# Substitutions in a minibinder against a ChrR-like cupin domain

The target was a bacterial ChrR-like cupin domain-containing protein.

Target sequence: MHPEIIAQEGYTAVSVDESPVRELFPGIRVRPLWTGTTGAHANVLEMDPGTSWPHRDVHEPGPEEVYVVAGTFNDGARDYPAGTFLHAPAGSWHVPSTTTGCTLFVFYPEG

Starting binder sequence: QSKEERRQKAILKKELRELLRELMIKTAGDAELGNDFYFKLKHLIDNDETSIKQLKHYIEVFKAALKSDNMEKYLNQ

Modelled complex:
């Protein structure tokens, strides 16, 4: 048993089911997971069926890493099923939408 | 909008992105608060309809938030 592991500064765990929730747009919610000391952060994004981002989602200053946890994510060009990883480079953009609904893990390594 | 207006917005949005980085660093360990600031600033920056007046306003609001012991109150300014 290694209790020193959870005593390490910044070592955290959070359950998505217990995370607070914010509605970003009608039918689109974010659940914050973690923020780091450099501006890096992670969340879970939940999109109800038939929802879309109301404008461009621009990736600045850094990239956006997306993993499709459930359902089907559309970036404005293609459908991606669960199990897909997307790397959206810094300066790129997309317009998230979904017909089926989806759940995404999203990581911003540079903010 | 004019070419000069677009250039001015780009300058102000760059300043807001730097403030966002500072805000995210200051809220480290408070994922809820950090996330609230992130998406508030992101919506301002990503929305082409955001005015120069709004951009200037929120630059001042977020500078004040950085200096405050009660940052949460600035989310509704």
């Amino acid at each position: 048993m290694h209790p020193e592991i959870i005593a390490q500064e910044g070592y955290t765990a959070v359950s998505v089911d217990e995370s607070p929730v914010r509605e970003l747009f009608p039918g689109i919610r974010v659940r914050p997971l973690w923020t780091g000391t450099t501006g890096a952060h992670a969340n879970v994004l939940e999109m109800d069926p038939g929802t879309s981002w109301p404008h461009r989602d621009v990736h600045e200053p850094g990239p956006e890493e997306v993993y499709v946890v459930a359902g089907t994510f559309n970036d404005g060009a293609r459908d991606y099923p669960a199990g897909t990883f997307l790397h959206a480079p810094a300066g790129s953009w997309h317009v998230p939408s979904t017909t089926t609904g989806c759940t995404l893990f999203v990581f911003y390594p540079e903010g | 909008q004019s070419k000069e207006e677009r250039r001015q917005k780009a300058i102000l949005k760059k300043e807001l992105r730097e403030l966002l980085r500072e805000l995210m660093i200051k809220t480290a360990g408070d994922a809820e608060l950090g996330n609230d600031f992130y998406f508030k600033l992101k919506h301002l920056i990503d929305n082409d309809e955001t005015s120069i007046k709004q951009l200037k306003h929120y630059i001042e609001v977020f500078k004040a938030a950085l200096k405050s012991d009660n940052m949460e109150k600035y989310l509704n300014q």

All structures and outcomes here reflect how a prediction model saw the interface, and none was measured in a lab.

## Trial 1: F39Y

Phe39, in the binder's second helix, rested on target Leu24 and Val30. With tyrosine there, the design was about level with the starting sequence by the score, so the start remained the parent. Tyr39 kept both contacts, reached target Trp53 and hydrogen-bonded to target Asn43 and Tyr108. Those bonds may only have repaid the cost of taking a hydroxyl out of water.

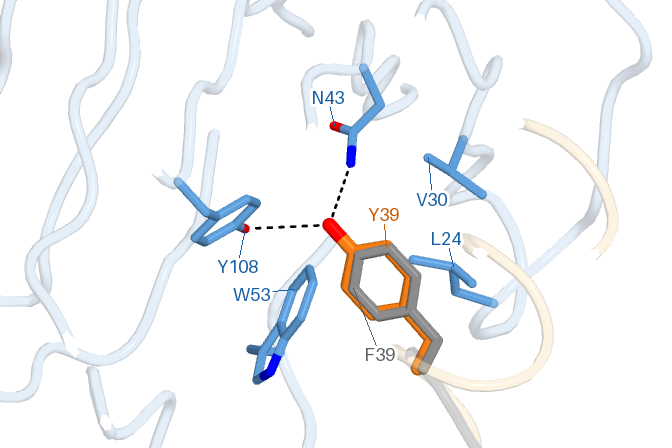
F39Y, with the old side chain in gray, the new one in orange, and target Leu24, Val30, Asn43, Trp53 and Tyr108 in blue. Each close-up shows one of several predicted models, with close polar atoms joined by dashes; the text follows the consensus of the predictions, so the two can differ.

## Trial 2: Y38L

Leucine replaced the binder's Tyr38, a second-helix residue lying against target His41 and Tyr108. The variant was expected to be a far weaker binder and was dropped. It could not be placed reliably on the target, perhaps because a branched side chain substituted poorly for a flat ring between two aromatic neighbors.

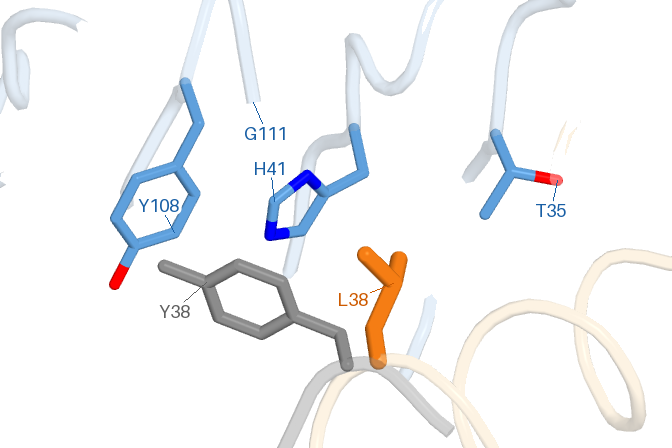
Y38L beside target Thr35, His41, Tyr108 and Gly111.

## Trial 3: I25K

Ile25, in the binder's first helix, touched target Thr38. Changing it to lysine gave a design that was superior by the score and became the parent. Lys25 still met Thr38, while binder Ala28 gained contact with target Gly36, and binder Ala31 with target Leu33. Lysine may have suited this polar edge by packing with its carbon chain while leaving its charge in water.

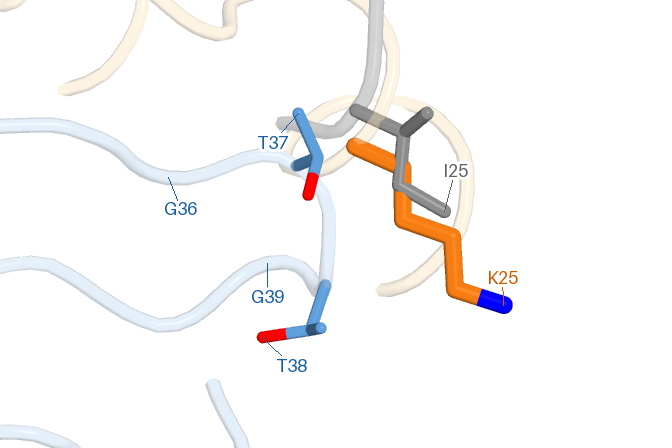
I25K with target Gly36, Thr37, Thr38 and Gly39.

## Trial 4: F39Y

Tyrosine again replaced binder Phe39 over target Leu24 and Val30, now with Lys25 present. This time the design was inferior by the score, and Phe39 stayed. Tyr39 added contact with target Trp53 and a hydrogen bond to target Tyr108, but none to Asn43. A less fully satisfied hydroxyl could explain the difference from trial 1.

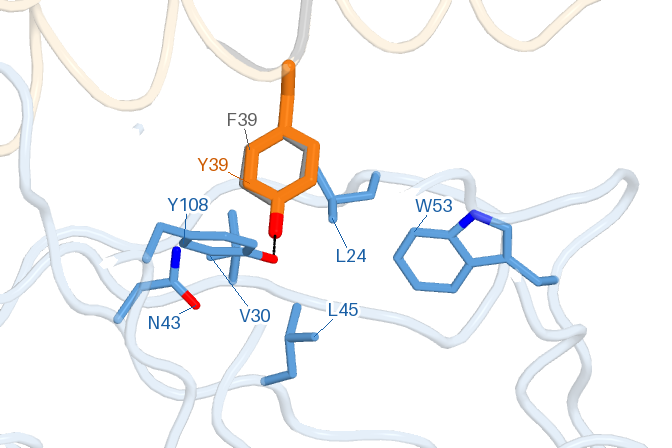
F39Y among target Leu24, Val30, Asn43, Leu45, Trp53 and Tyr108.

## Trial 5: E32D+N35L

In the binder's second helix, Glu32 touched target Pro20 and formed a salt bridge with target Arg22, while Asn35 lay on target Val30 and Pro32. The double substitution was far inferior by the score and was discarded. Asp32 kept the salt bridge but no longer packed against Arg22, Leu35 kept the same partners, and the two alanine contacts gained in trial 3 disappeared. The helix may have shifted, though neither substitution could be blamed alone.

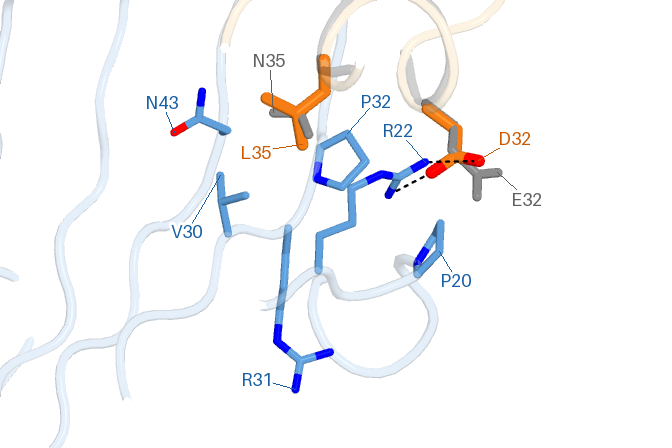
E32D+N35L near target Pro20, Arg22, Val30 and Pro32.

## Trial 6: K42L

The binder's Lys42, in the second helix, made a salt bridge with target Asp57 and a hydrogen bond to the backbone of target Val58. The leucine variant was expected to be a much weaker binder and was not kept. No dependable bound structure emerged. Leucine could supply neither polar interaction, which suggested that the lysine's amino group served as an anchor.

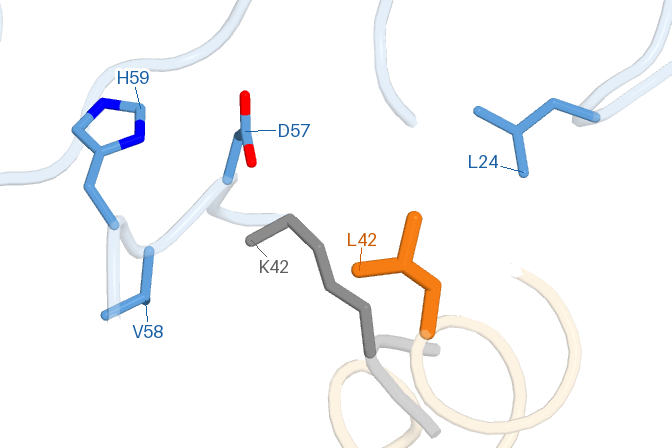
K42L with target Leu24, Asp57, Val58 and His59.

## Trial 7: A31P+N35F

Early in the binder's second helix, Ala31 sat against target Pro32, Leu33 and Trp34, and Asn35 against target Val30 and Pro32. By the score, the pair of substitutions was far inferior, and the parent stood. Pro31 kept the alanine's contacts, and Phe35 additionally reached target Leu24 and Asn43. Binder Phe39 traded target Val30 for Phe25, which binder His43 lost, and binder Glu32 stopped packing against target Arg22. The new ring may have crowded its neighbors, but the proline's effect was not separated.

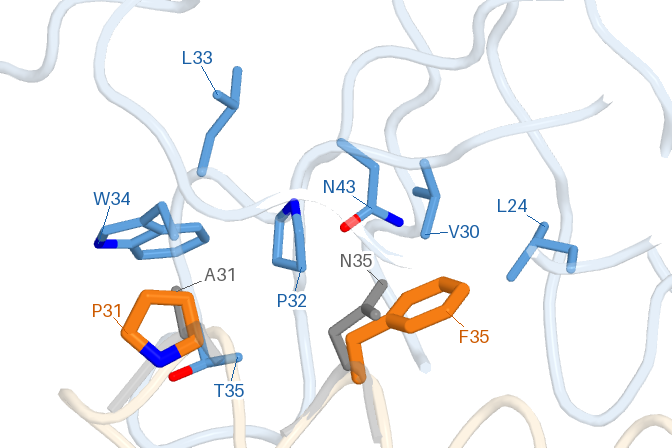
A31P+N35F with target Leu24, Val30, Pro32, Leu33, Trp34 and Asn43.

## Trial 8: I11K+Y38F

Ile11, in the binder's first helix, had no lasting target contact, whereas binder Tyr38 met target His41 and Tyr108. The combined variant was expected to be a stronger binder, and both substitutions were carried forward. Lys11 also lacked a steady partner, and Phe38 kept both contacts. The hydroxyl thus appeared dispensable, but the contacts did not reveal which substitution brought the gain.

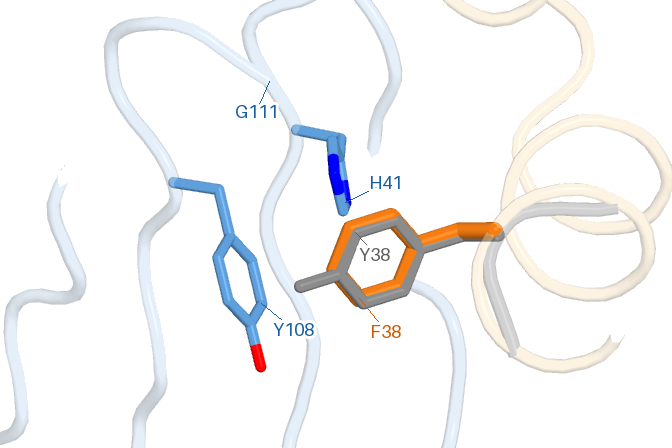
Y38F next to target His41, Tyr108 and Gly111.

## Trial 9: G34N

Gly34, in the binder's second helix, only grazed target Thr35. Asparagine left the score essentially unchanged, so the parent was retained. Asn34 packed against Thr35, and new contacts formed with target Arg22 and His55. However, the binder lost contacts with target Pro61 and Gly39 and a backbone hydrogen bond to Thr35, so gains and losses plausibly canceled.

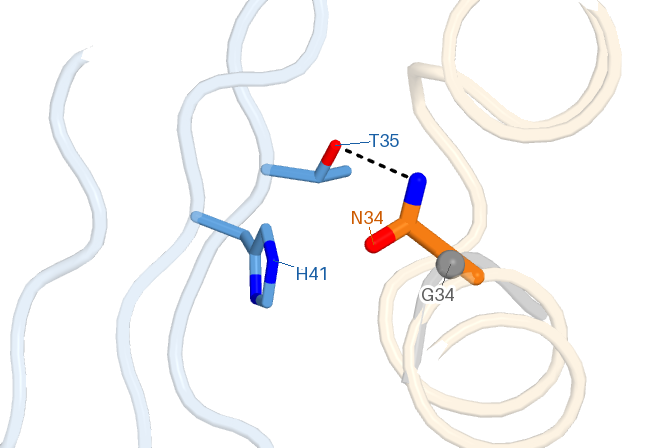
G34N beside target Thr35 and His41.

## Trial 10: M24L+K25S

In the binder's first helix, Met24 lay against target Gly39 and His41, and Lys25 against target Thr38. A weaker binder was expected from this pair, which was set aside. Leu24 kept the methionine's partners and added target Gly111, while Ser25 exchanged the Thr38 packing for a hydrogen bond to the backbone of target Thr37. The lost packing may have mattered, although Leu24 could also have contributed.

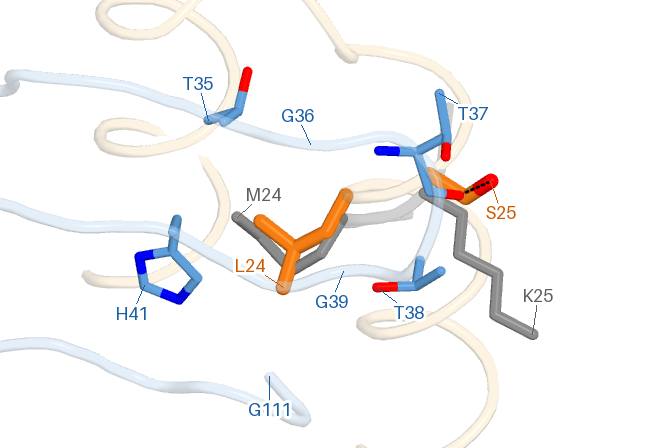
M24L+K25S with target Thr37, Thr38, Gly39, His41 and Gly111.

## Trial 11: H43F

His43, in the binder's second helix, contacted only target Phe25. The phenylalanine variant was superior by the score and took over as the parent. Phe43 packed against target Leu24, Phe25, Trp53 and His55. A nonpolar ring probably matched this largely aromatic patch better than the smaller, more polar histidine.

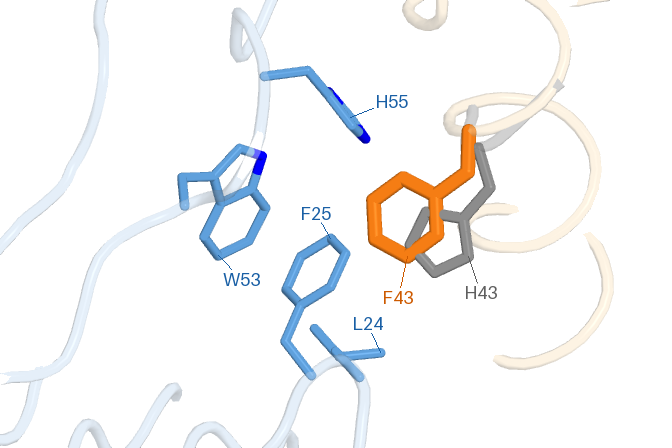
H43F among target Leu24, Phe25, Trp53 and His55.

## Trial 12: F38I

Isoleucine replaced binder Phe38, whose ring met target His41 and Tyr108. The result was far inferior by the score and was rejected. Ile38 reached only His41, and the first helix's contacts rearranged, losing packing with target Glu60, His41 and Thr38 while gaining Pro61 and Thr37. The shorter, branched side chain apparently could not span the site.

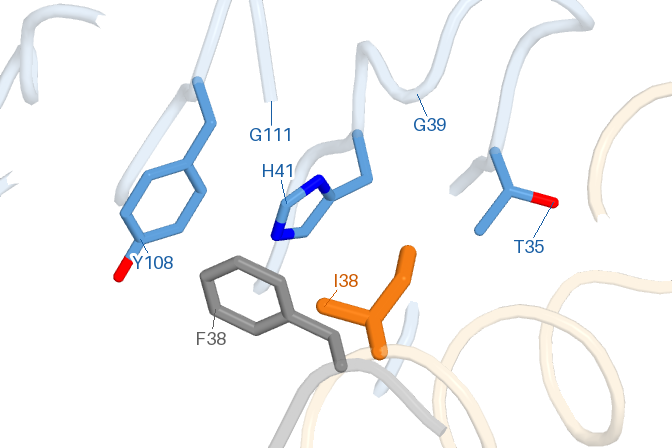
F38I near target Thr35, Gly39, His41 and Tyr108.

## Trial 13: N35I

In this parent, binder Asn35 touched just target Pro32. With isoleucine, the design was expected to bind about equally well, and Asn35 stayed. Ile35 added target Val30 and Asn43, but binder Ala31 lost target Leu33 and binder Glu32 lost its packing against target Arg22. The extra nonpolar contact seemed to come at its neighbors' expense.

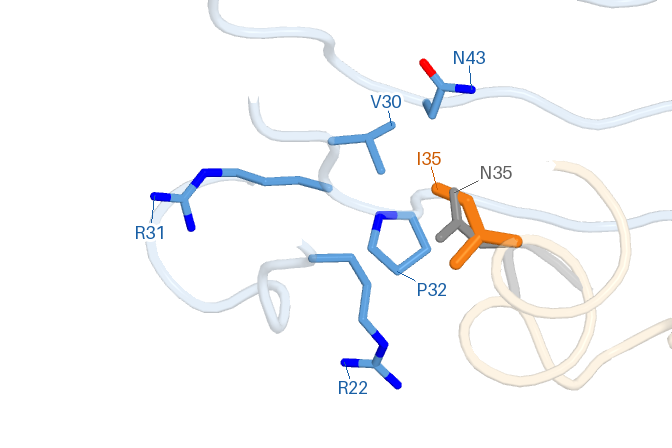
N35I with target Arg22, Val30, Pro32 and Asn43.

## Trial 14: E32D+F39Y

Binder Glu32 lay against target Pro20 and Arg22, pairing with the latter's charge, and binder Phe39 covered target Leu24 and Val30. Substituting both gave a design inferior by the score, which was not kept. Asp32 retained only Pro20, while Tyr39 kept its packing and hydrogen-bonded to target Asn43. Either change could have been responsible, since tyrosine alone had already been neutral or unfavorable.

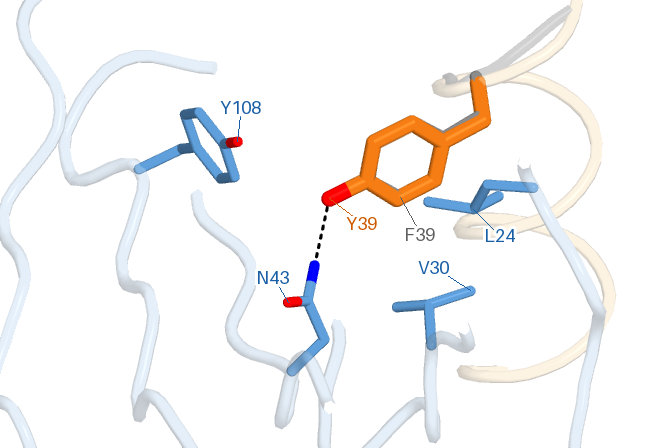
F39Y beside target Leu24, Val30, Asn43 and Tyr108.

## Trial 15: F39M

Methionine took the place of binder Phe39 on target Leu24 and Val30. This design was expected to be a far weaker binder, leaving the parent in place. Met39 touched the same residues, and the binder gained contacts with target Thr37 and Val30 elsewhere, but its Asp30 lost a backbone hydrogen bond to target Thr35. These changes hardly explained so large a drop; a rigid ring may have filled the space better than a flexible chain.

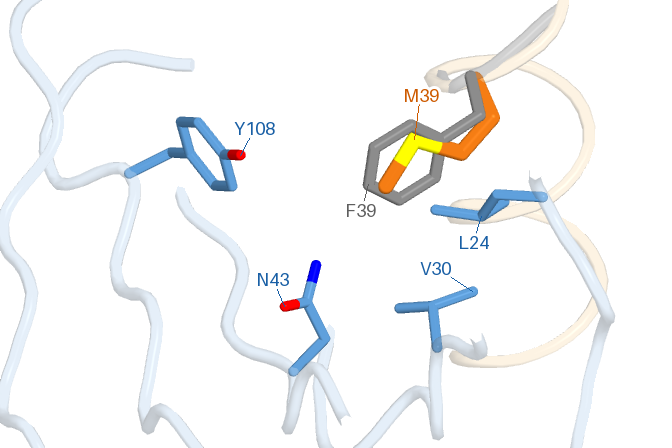
F39M with target Leu24, Val30, Asn43 and Tyr108.

## Trial 16: E32S

Serine replaced binder Glu32, the neighbor of target Pro20 and salt-bridge partner of target Arg22. The score was about the same, and the parent was kept. Ser32 merely brushed target Pro20, Arg22 and Pro32. The glutamate's salt bridge therefore seemed to add little, possibly because binder Asp36 could also pair with Arg22.

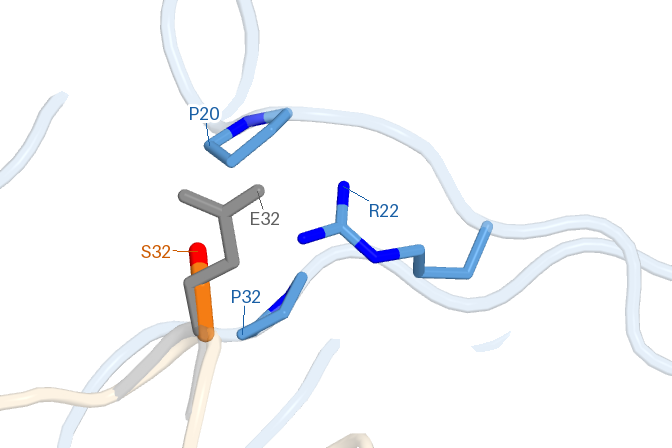
E32S near target Pro20, Arg22 and Pro32.

## Trial 17: F38L

Binder Phe38, set against target His41 and Tyr108, was changed to leucine. The variant was far inferior by the score and was dropped. As in trial 2, its position on the target was too uncertain to interpret, again suggesting that this site needed an aromatic ring.

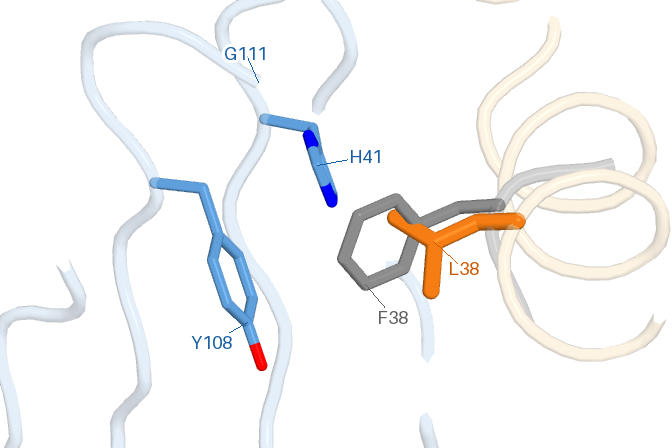
F38L beside target His41, Tyr108 and Gly111.

## Final design: I11K+I25K+Y38F+H43F

The best design came from trial 11. It had a confidently predicted interface and was expected to be a far stronger binder than the start.

Final binder sequence: QSKEERRQKAKLKKELRELLRELMKKTAGDAELGNDFFFKLKFLIDNDETSIKQLKHYIEVFKAALKSDNMEKYLNQ

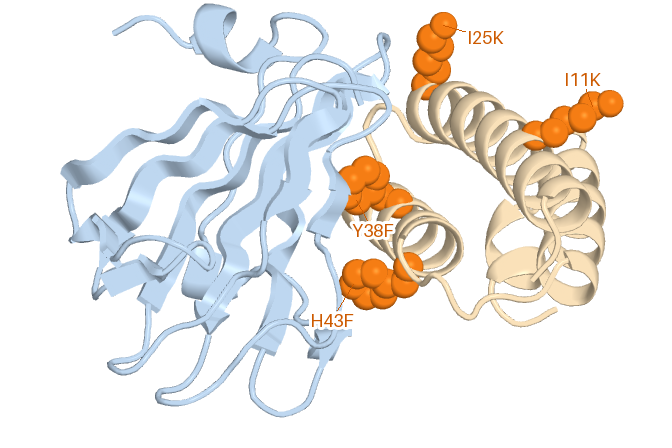
The whole final complex, with the target in pale blue, the binder in pale orange and the side chains changed from the start as orange spheres.

## What the predictions favored

The predictions favored an aromatic face on the binder's second helix: Phe38 against target His41 and Tyr108, Phe39 against target Leu24 and Val30, and Phe43 against target Leu24, Phe25, Trp53 and His55. Beside these rings, they favored binder Lys42, whose charged tip engaged target Asp57 and the Val58 backbone. On the first helix, lysine was preferred to isoleucine at position 25, next to target Thr38.

The clearest things to avoid in the binder were leucine or isoleucine at 38, methionine at 39 and leucine at 42. Tyrosine at 39 offered no predicted benefit, and the pairs E32D+N35L, A31P+N35F, M24L+K25S and E32D+F39Y were disfavored. Binder positions 32, 34 and 35 tolerated serine, asparagine and isoleucine respectively, without improvement. Added contacts alone did not ensure a predicted gain, particularly when existing ones were lost in exchange.